Mutating a minibinder against a Chloroflexota 4'-phosphopantetheinyl transferase

Target, 4'-phosphopantetheinyl transferase: MAENWQLSRGLERLPHDEVHVWQARITLAATAKDPLVQPFRAVLAPDERERADRFFFEKDRVCFTVARGLLRMLLANYLLCRPEAIRFSYTSYGKPFLAEPRSTLQFNISHSRDLALFSFTHERAVGVDIEYMRDVEFAALAAHSFSAHEQETLRSLPPELVRQGFYNCWSRKEAYIKARGLGLSLPLGSFDVSLRPGEPAQLLASREEPPQDITRWQMVALDVAPEYAAALAVEGQDWQLRCWCYEQ

Starting minibinder: MTPVEKLIAENNKMEKEYRAMIAETEKQMEENKLDEKKYRELRIKLQYLEMQLGRVYMYQPART

Co-folded model of the target and the binder:
Amino acid sequence: MAENWQLSRGLERLPHDEVHVWQARITLAATAKDPLVQPFRAVLAPDERERADRFFFEKDRVCFTVARGLLRMLLANYLLCRPEAIRFSYTSYGKPFLAEPRSTLQFNISHSRDLALFSFTHERAVGVDIEYMRDVEFAALAAHSFSAHEQETLRSLPPELVRQGFYNCWSRKEAYIKARGLGLSLPLGSFDVSLRPGEPAQLLASREEPPQDITRWQMVALDVAPEYAAALAVEGQDWQLRCWCYEQ
Amino acid sequence: MTPVEKLIAENNKMEKEYRAMIAETEKQMEENKLDEKKYRELRIKLQYLEMQLGRVYMYQPART
Repeated sequence: MAENWQLSRGLERLPHDEVHVWQARITLAATAKDPLVQPFRAVLAPDERERADRFFFEKDRVCFTVARGLLRMLLANYLLCRPEAIRFSYTSYGKPFLAEPRSTLQFNISHSRDLALFSFTHERAVGVDIEYMRDVEFAALAAHSFSAHEQETLRSLPPELVRQGFYNCWSRKEAYIKARGLGLSLPLGSFDVSLRPGEPAQLLASREEPPQDITRWQMVALDVAPEYAAALAVEGQDWQLRCWCYEQ
Repeated sequence: MTPVEKLIAENNKMEKEYRAMIAETEKQMEENKLDEKKYRELRIKLQYLEMQLGRVYMYQPART
């Protein structure tokens, strides 16, 4: 159910005590030449236009163009600057951040199939993940990627909830890793997240080196659409979530 | 080489390796489509490799 999602054209203010999450459809057209896609291309930097043009498949070109263009538009509104003036850089672990303009603004993005999520906040680390839920060999894949506790929990679920439980776990783990900003260097098995459908999203335990205080991190299960699992991970306490559904 | 350039090079290497393993696994699945047990083992491997490649893309810096 998409409760708490409000329609918006992207003209929102970002108070320091809020975390904003946007959802948007990124499969807007069959080709990047479509009038629906072109406004997003128009705000890309030259290198981003070149990257878009290198995609072999039109669907990938459209999705990149829309997602990156919308990211620039949303950031530009929060930063009160032109979208094309924004410059990105990347950490040594691959997480994008603002190089220009200077700001306390933190962001993270994720997309899967037709949908993208964009998260924004001030000063606190943030990570977001969205996954289209496929029918896969859940127990076998969990053995490669999940902690022993998470595997046991997944095995305890009724069969009809296993897919949801698997993707709850996967998306919550990836959201946390993104918030931490350590990329592939953070072992998936070194921490536990909640996964039972109907239970709140939560970081349950960490065996990371150096140690993490699990109370430093808050998680939210994001109810985006029936075929997707999504999660937000945020550093700190005393913030309020605002969820927006982007409309052109 | 800068830290970002090293990350790009490592991610490109991992991408190439995963793509090659996926292509080989798909080939083996076609060759074994009538062997239920072997096909299932290869399907699990393919799904694992696809999820790993997705993670490489997720943490990949922008390319130019």

All structures and effects on binding here are computed by a model, not measured.

1. Problem: Should I expect Q to M at binder position 47 and Y to N at 48 to leave binding intact, or change it? Solution: Change it, much for the worse, the model predicts. In the parent, Q47 lies against target V136 and L141 and hydrogen-bonds to the E137 backbone, while binder Y48 rests on target H144. The new design cannot be placed reliably. Methionine lacks the amide and asparagine the ring, so either loss may matter. The starting design remains the parent.

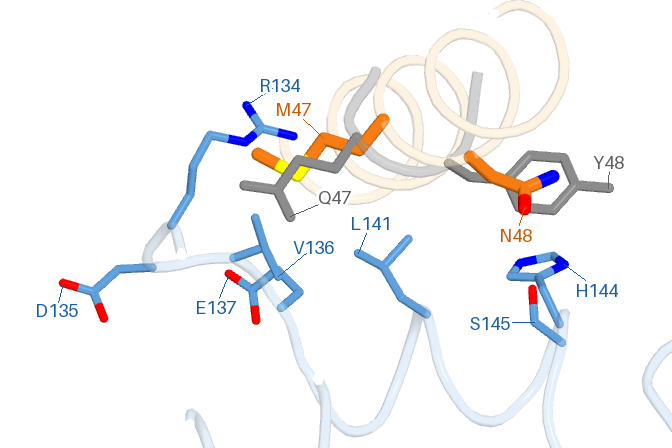
Q to M at 47 and Y to N at 48, with old side chains gray, new ones orange, and target residues including V136, E137, L141 and H144 blue. Throughout, dashed lines are the polar contacts of just the one model drawn; a bond that most other predictions lack is treated as absent in the text.

2. Problem: How would you describe the impact on binding of I to N at position 44, R to K at 55 and R to E at 63? Solution: Strongly negative, by prediction, with no dependable pose. The parent's I44 sits against target E137 and A140. Its R55 forms a salt bridge with target E174 and lies along W170, L184 and L188. Lysine keeps the charge but may lack the reach, though no mutation is tested alone.

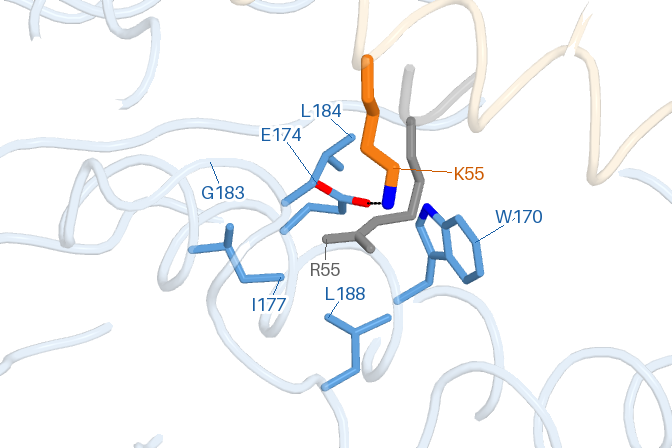
R to K at 55, with target W170, E174, L184 and L188.

3. Problem: What do Q to M at position 52 and Q to N at 60 do to the strength of the complex? Solution: They are predicted to strengthen it, and this design becomes the parent. Binder M52 only grazes target S145 and W170, and the loop's N60 makes no lasting contact, so direct contacts explain little. Elsewhere, binder V4 gains packing against target Y90 and the binder's P61 backbone hydrogen-bonds to target R51, while binder Y59 loses target I177. A small shift in seating may be responsible.

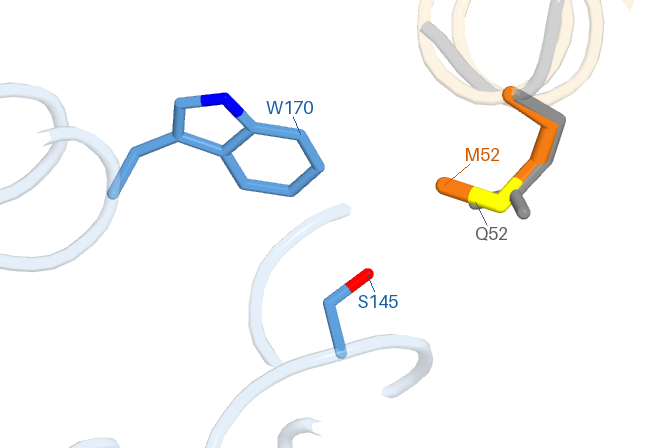
Q to M at 52, with target S145 and W170.

4. Problem: Should I expect I to K at position 44 and E to N at 50 to leave binding intact, or change it? Solution: Expect a change for the worse. On the binder's second helix, K44 still meets target E137 and A140, but neutral N50 gives up the salt bridge to target R134. Binder Q47 also loses its packing with target L141. The missing charge pair is a plausible cause, and the parent stays.

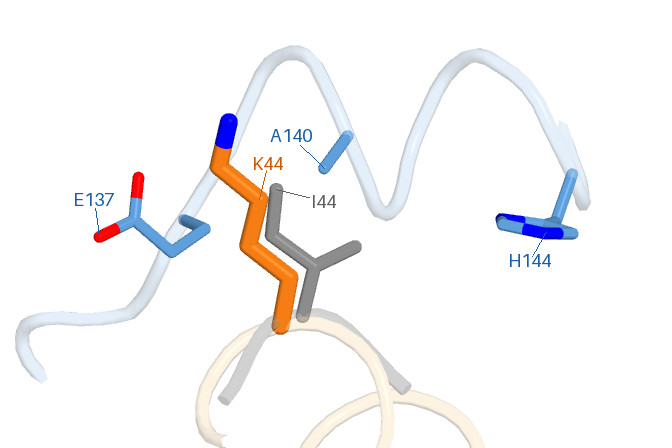
I to K at 44, with target E137, A140 and H144.

5. Problem: How would you describe the impact of V to N at position 4, E to I at 50 and V to W at 56? Solution: Very negative for predicted binding. Binder N4 only brushes target Y90, where valine packs, and binder I50 cannot pair with target R134. Binder W56 gains packing against target L184, but any benefit appears too small to offset those losses.

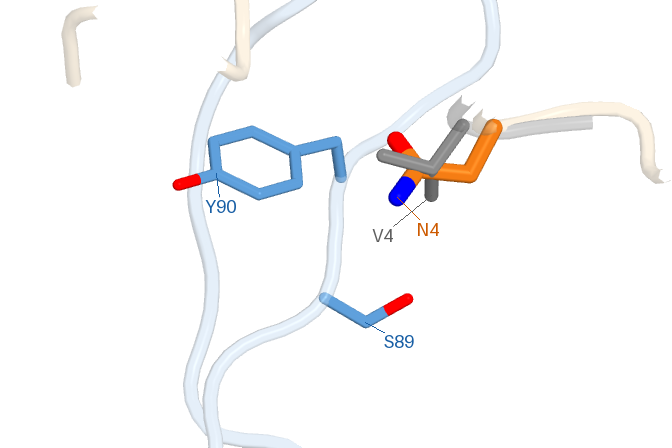
V to N at 4, with target S89 and Y90.

6. Problem: What do L to M at position 7 and M to F at 58 do to the strength of the complex? Solution: They weaken it in the model. Binder M7 settles against target S92, where leucine only skims the surface. Binder F58 meets target H111 in place of methionine's partners, E174 and K178. A rigid ring may suit that spot less well than a flexible chain, although the two mutations are not separated.

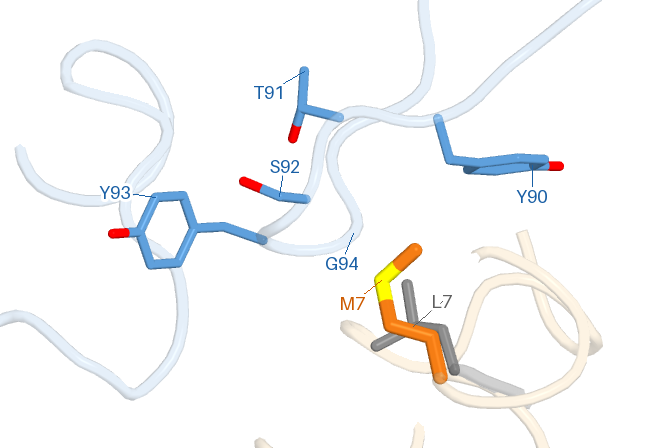
L to M at 7, with target Y90 through G94.

7. Problem: Should I expect M to L at position 51 and V to A at 56 to leave binding intact, or change it? Solution: Leave it about intact, as predicted binding hardly moves. Binder L51 keeps target L141 and W170 but lacks methionine's contact with F166. Binder A56 gives up only a glancing touch on target L184. The hydrophobic patch seems to accept another nonpolar side chain of similar size at 51. Neither mutation is carried forward.

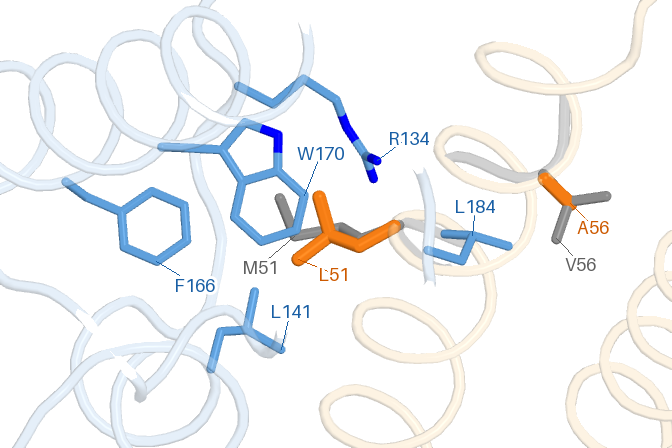
M to L at 51 and V to A at 56, with target L141, F166, W170 and L184.

8. Problem: How would you describe the impact of R to F at position 40 and Y to R at 59? Solution: Severely negative for computed binding, and the binder's placement becomes uncertain. Phenylalanine cannot replace the salt bridge from the parent's R40 to target E137. The parent's Y59 hydrogen-bonds to target E174 and nestles against K178, G183 and L184. Arginine there removes the ring and could bring a positive charge near target K178, so both mutations are suspect.

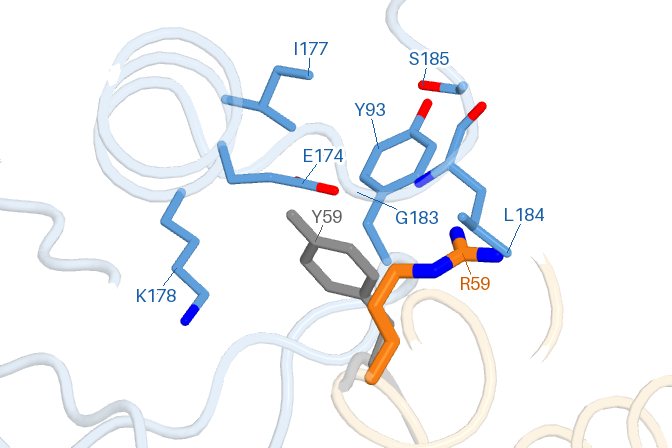
Y to R at 59, laid onto the parent's pose, with target E174, K178, G183 and L184.

9. Problem: What do M to F at position 52, R to L at 55 and M to I at 58 do to the strength of the complex? Solution: They are predicted to weaken it greatly, leaving no trustworthy bound structure. Leucine cannot supply the salt bridge from binder R55 to target E174, and branched isoleucine may fit poorly where binder M58 meets target E174 and K178. Added bulk at the lightly touching position 52 could also contribute.

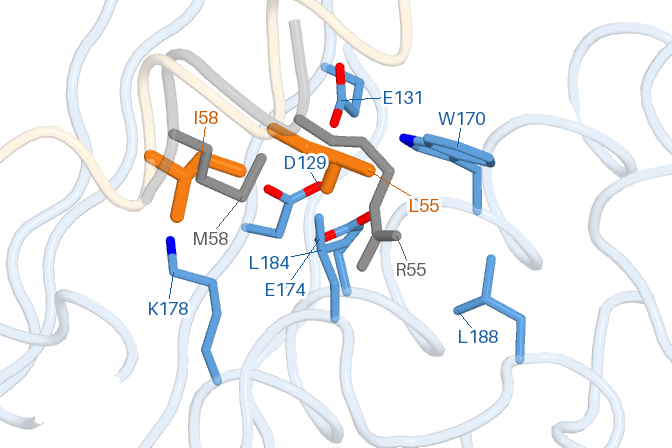
R to L at 55 and M to I at 58, with target W170, E174 and K178.

10. Problem: Should I expect I to P at position 44 and M to K at 51 to leave binding intact, or change it? Solution: Expect a large change for the worse, with no clear docking arrangement. Proline may distort the second helix where the parent's I44 meets target E137 and A140. Lysine would put a charge among target L141, F166 and W170, the nonpolar partners of binder M51. Either could be enough.

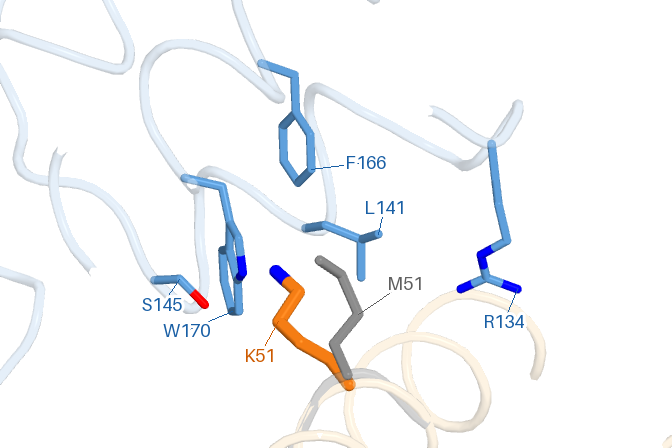
M to K at 51, laid onto the parent's pose, with target L141, F166 and W170.

11. Problem: How would you describe the impact of N to H at position 11, Y to F at 48 and Y to M at 57? Solution: Positive for predicted binding, making this design the parent. Binder F48 still rests on target H144, suggesting that the hydroxyl is dispensable. Binder H11 and M57 graze target L184 and D60 respectively, where their predecessors make no stable contact. Elsewhere, binder R19, Y59 and R63 gain packing with target F57, I177 and F55 respectively. Binder R55 loses packing with target E174 but keeps the salt bridge. No single mutation can take the credit.

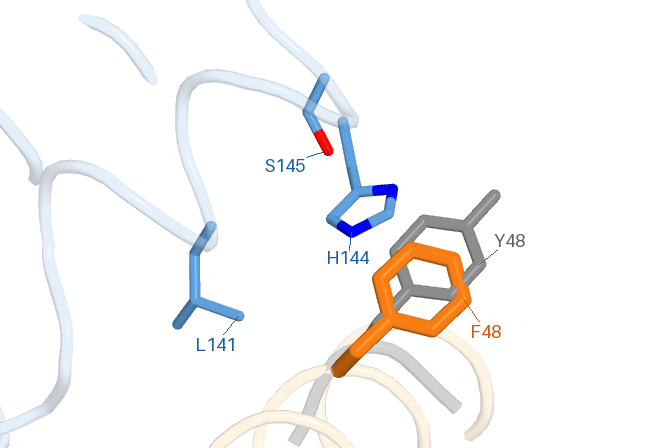
Y to F at 48, with target L141, H144 and S145.

12. Problem: What do R to Y at position 43 and Q to N at 47 do to the strength of the complex? Solution: They weaken it sharply in the model. Yet binder Y43 leans on target E137, which arginine only brushes in this parent. Binder N47 retains glutamine's packing with target V136 and L141 and its hydrogen bond to the E137 backbone. The contacts do not explain this result.

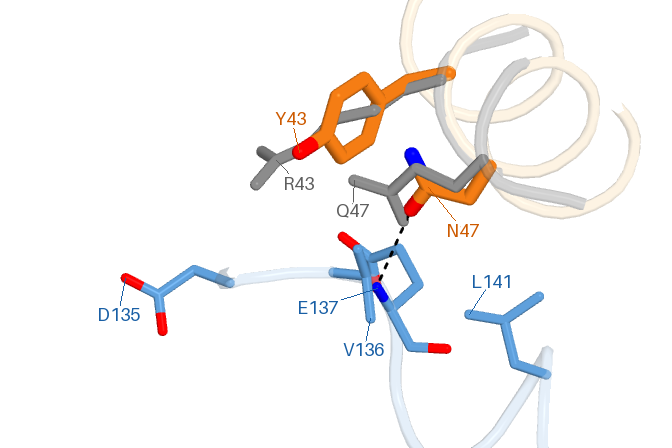
Q to N at 47 and R to Y at 43, with target V136, E137 and L141.

13. Problem: Should I expect E to D at position 50 and R to F at 63 to leave binding intact, or change it? Solution: Change it, for the worse, by prediction. Binder D50 keeps its charge but loses target R134, probably because it is one carbon shorter. In the binder's tail, F63 keeps target F55 but forfeits the salt bridge to target D60, and binder R19 loses target F57. New packing by binder M14, R55 and P61 apparently does not compensate.

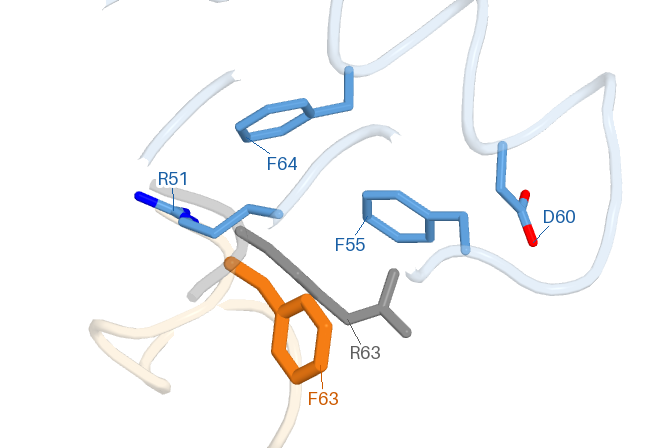
R to F at 63, with target R51, F55, D60 and F64.

14. Problem: How would you describe the impact of V to I at position 4, R to Y at 19 and Y to E at 59? Solution: Negative for modelled binding. Binder I4 holds on to target Y90, while binder Y19 has only a faint hold on target F57. Binder E59 keeps target G183 and L184 but loses I177, K178 and the hydrogen bond to E174. Its negative charge now sits near that target glutamate, so repulsion probably contributes.

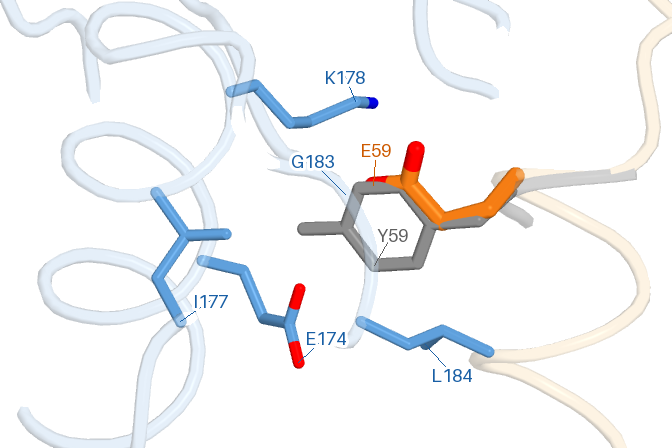
Y to E at 59, with target E174, I177, K178, G183 and L184.

15. Problem: What do L to E at position 7 and V to D at 56 do to the strength of the complex? Solution: They are computed to weaken it substantially. The parent's L7 lies against target Y93, whereas E7 only skims target S92 and Y93. Binder D56, like valine, brushes target L184, and binder R19 loses target F57. Placing carboxylates beside an aromatic ring and a leucine may cost hydration without providing a charge partner.

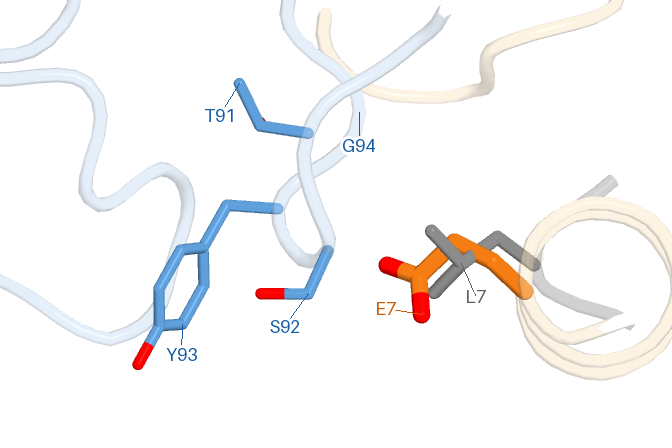
L to E at 7, with target T91, S92, Y93 and G94.

16. Problem: Should I expect R to K at both positions 43 and 63 to leave binding intact, or change it? Solution: Expect a change for the worse. Binder position 43 only grazes target E137 either way. Binder K63 loses both the packing with target F55 and the salt bridge to D60, and merely brushes target R51. Binder M14 and R55 gain packing, while R19 loses it. The tail site seems to favor arginine's long reach and flat guanidinium group over charge alone.

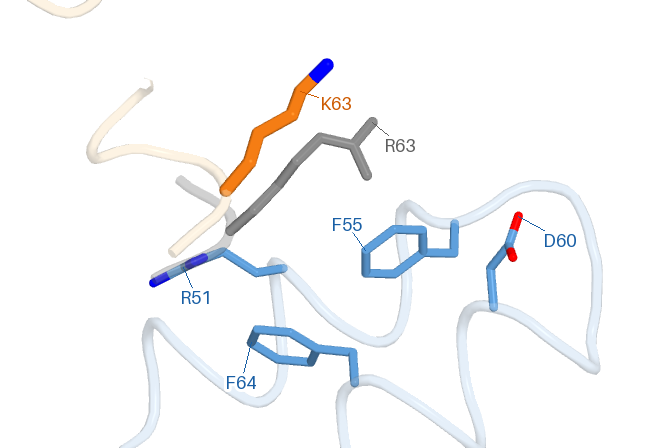
R to K at 63, with target R51, F55, D60 and F64.

17. Problem: How would you describe the impact of R to K at position 40 and P to L at 61? Solution: Strongly negative, the model predicts. Binder K40 loses the salt bridge to target E137. Binder L61 keeps target Y90 and adds G94 and a backbone hydrogen bond to target R51, and binder M14 and R55 gain packing. However, binder R63 loses its salt bridge to target D60, and binder R19 and Y59 lose target F57 and I177 respectively. Proline's rigidity may help position the tail, but its effect cannot be separated from that of position 40.

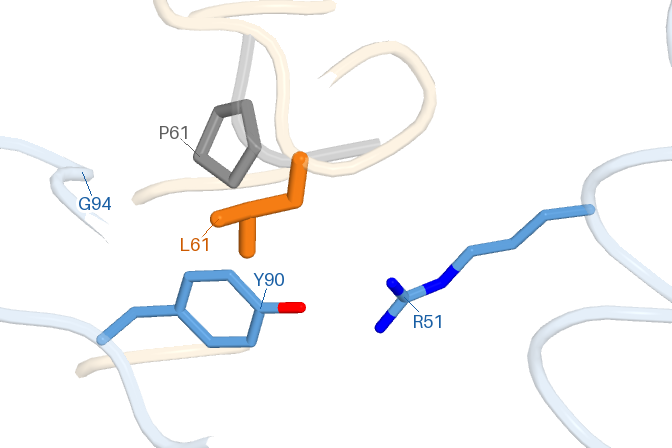
P to L at 61, with target R51, Y90 and G94.

18. Problem: What do R to M at position 43, Q to D at 47 and R to K at 55 do to the strength of the complex? Solution: They are predicted to weaken it greatly, and no convincing pose emerges. The parent's R43 makes little contact, but aspartate at 47 would replace a hydrogen-bonding amide with a negative charge near target E137. Lysine may not reproduce binder R55's fit against target W170 and E174. As in design 2, the accompanying mutations leave its share uncertain.

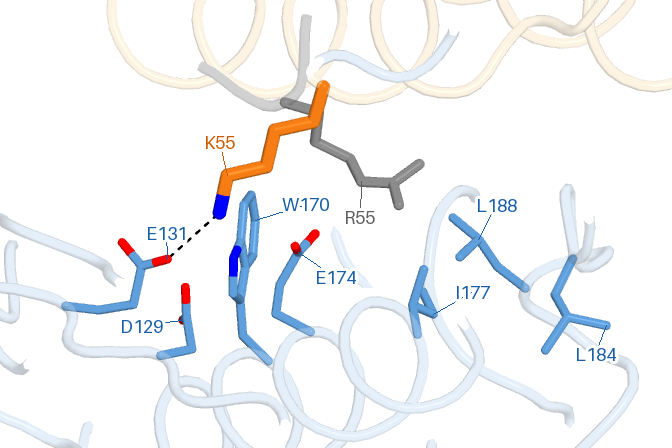
R to K at 55, with target W170, E174, L184 and L188.

Design 11 is the best overall, with predicted binding far better than at the start. It carries Q to M at 52 and Q to N at 60 from design 3, plus N to H at 11, Y to F at 48 and Y to M at 57.

Final sequence: MTPVEKLIAEHNKMEKEYRAMIAETEKQMEENKLDEKKYRELRIKLQFLEMMLGRVMMYNPART

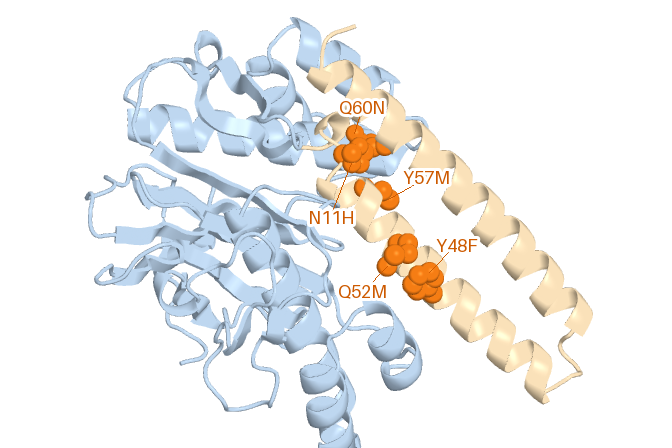
The whole final complex, with the target pale blue, the binder pale orange and side chains that differ from the start as orange spheres.

The predictions favor a second helix with a nonpolar core and well-placed polar partners, though every preference is inferred from combined mutations. The core uses binder I44 against target E137 and A140, an aromatic ring at 48 against target H144, methionine or leucine at 51 against target L141 and W170, and flexible M58 against target E174 and K178. The favored polar residues are binder R40 and Q47 for target E137, binder E50 for target R134, and binder R55 and Y59 for target E174 and its nonpolar neighbors.

On the first helix, the predictions favor nonpolar side chains at 4 and 7 for target Y90 and Y93, with binder R19 against target F57. In the tail they favor proline at 61 beside target Y90, and arginine at 63 spanning target F55 and D60.

They disfavor shortening the salt-bridging side chains, even when charge is kept, and designs that shorten Q47 also fare badly. By the same predictions, avoid proline within the second helix and new charges at binder positions 7, 51, 56 and 59.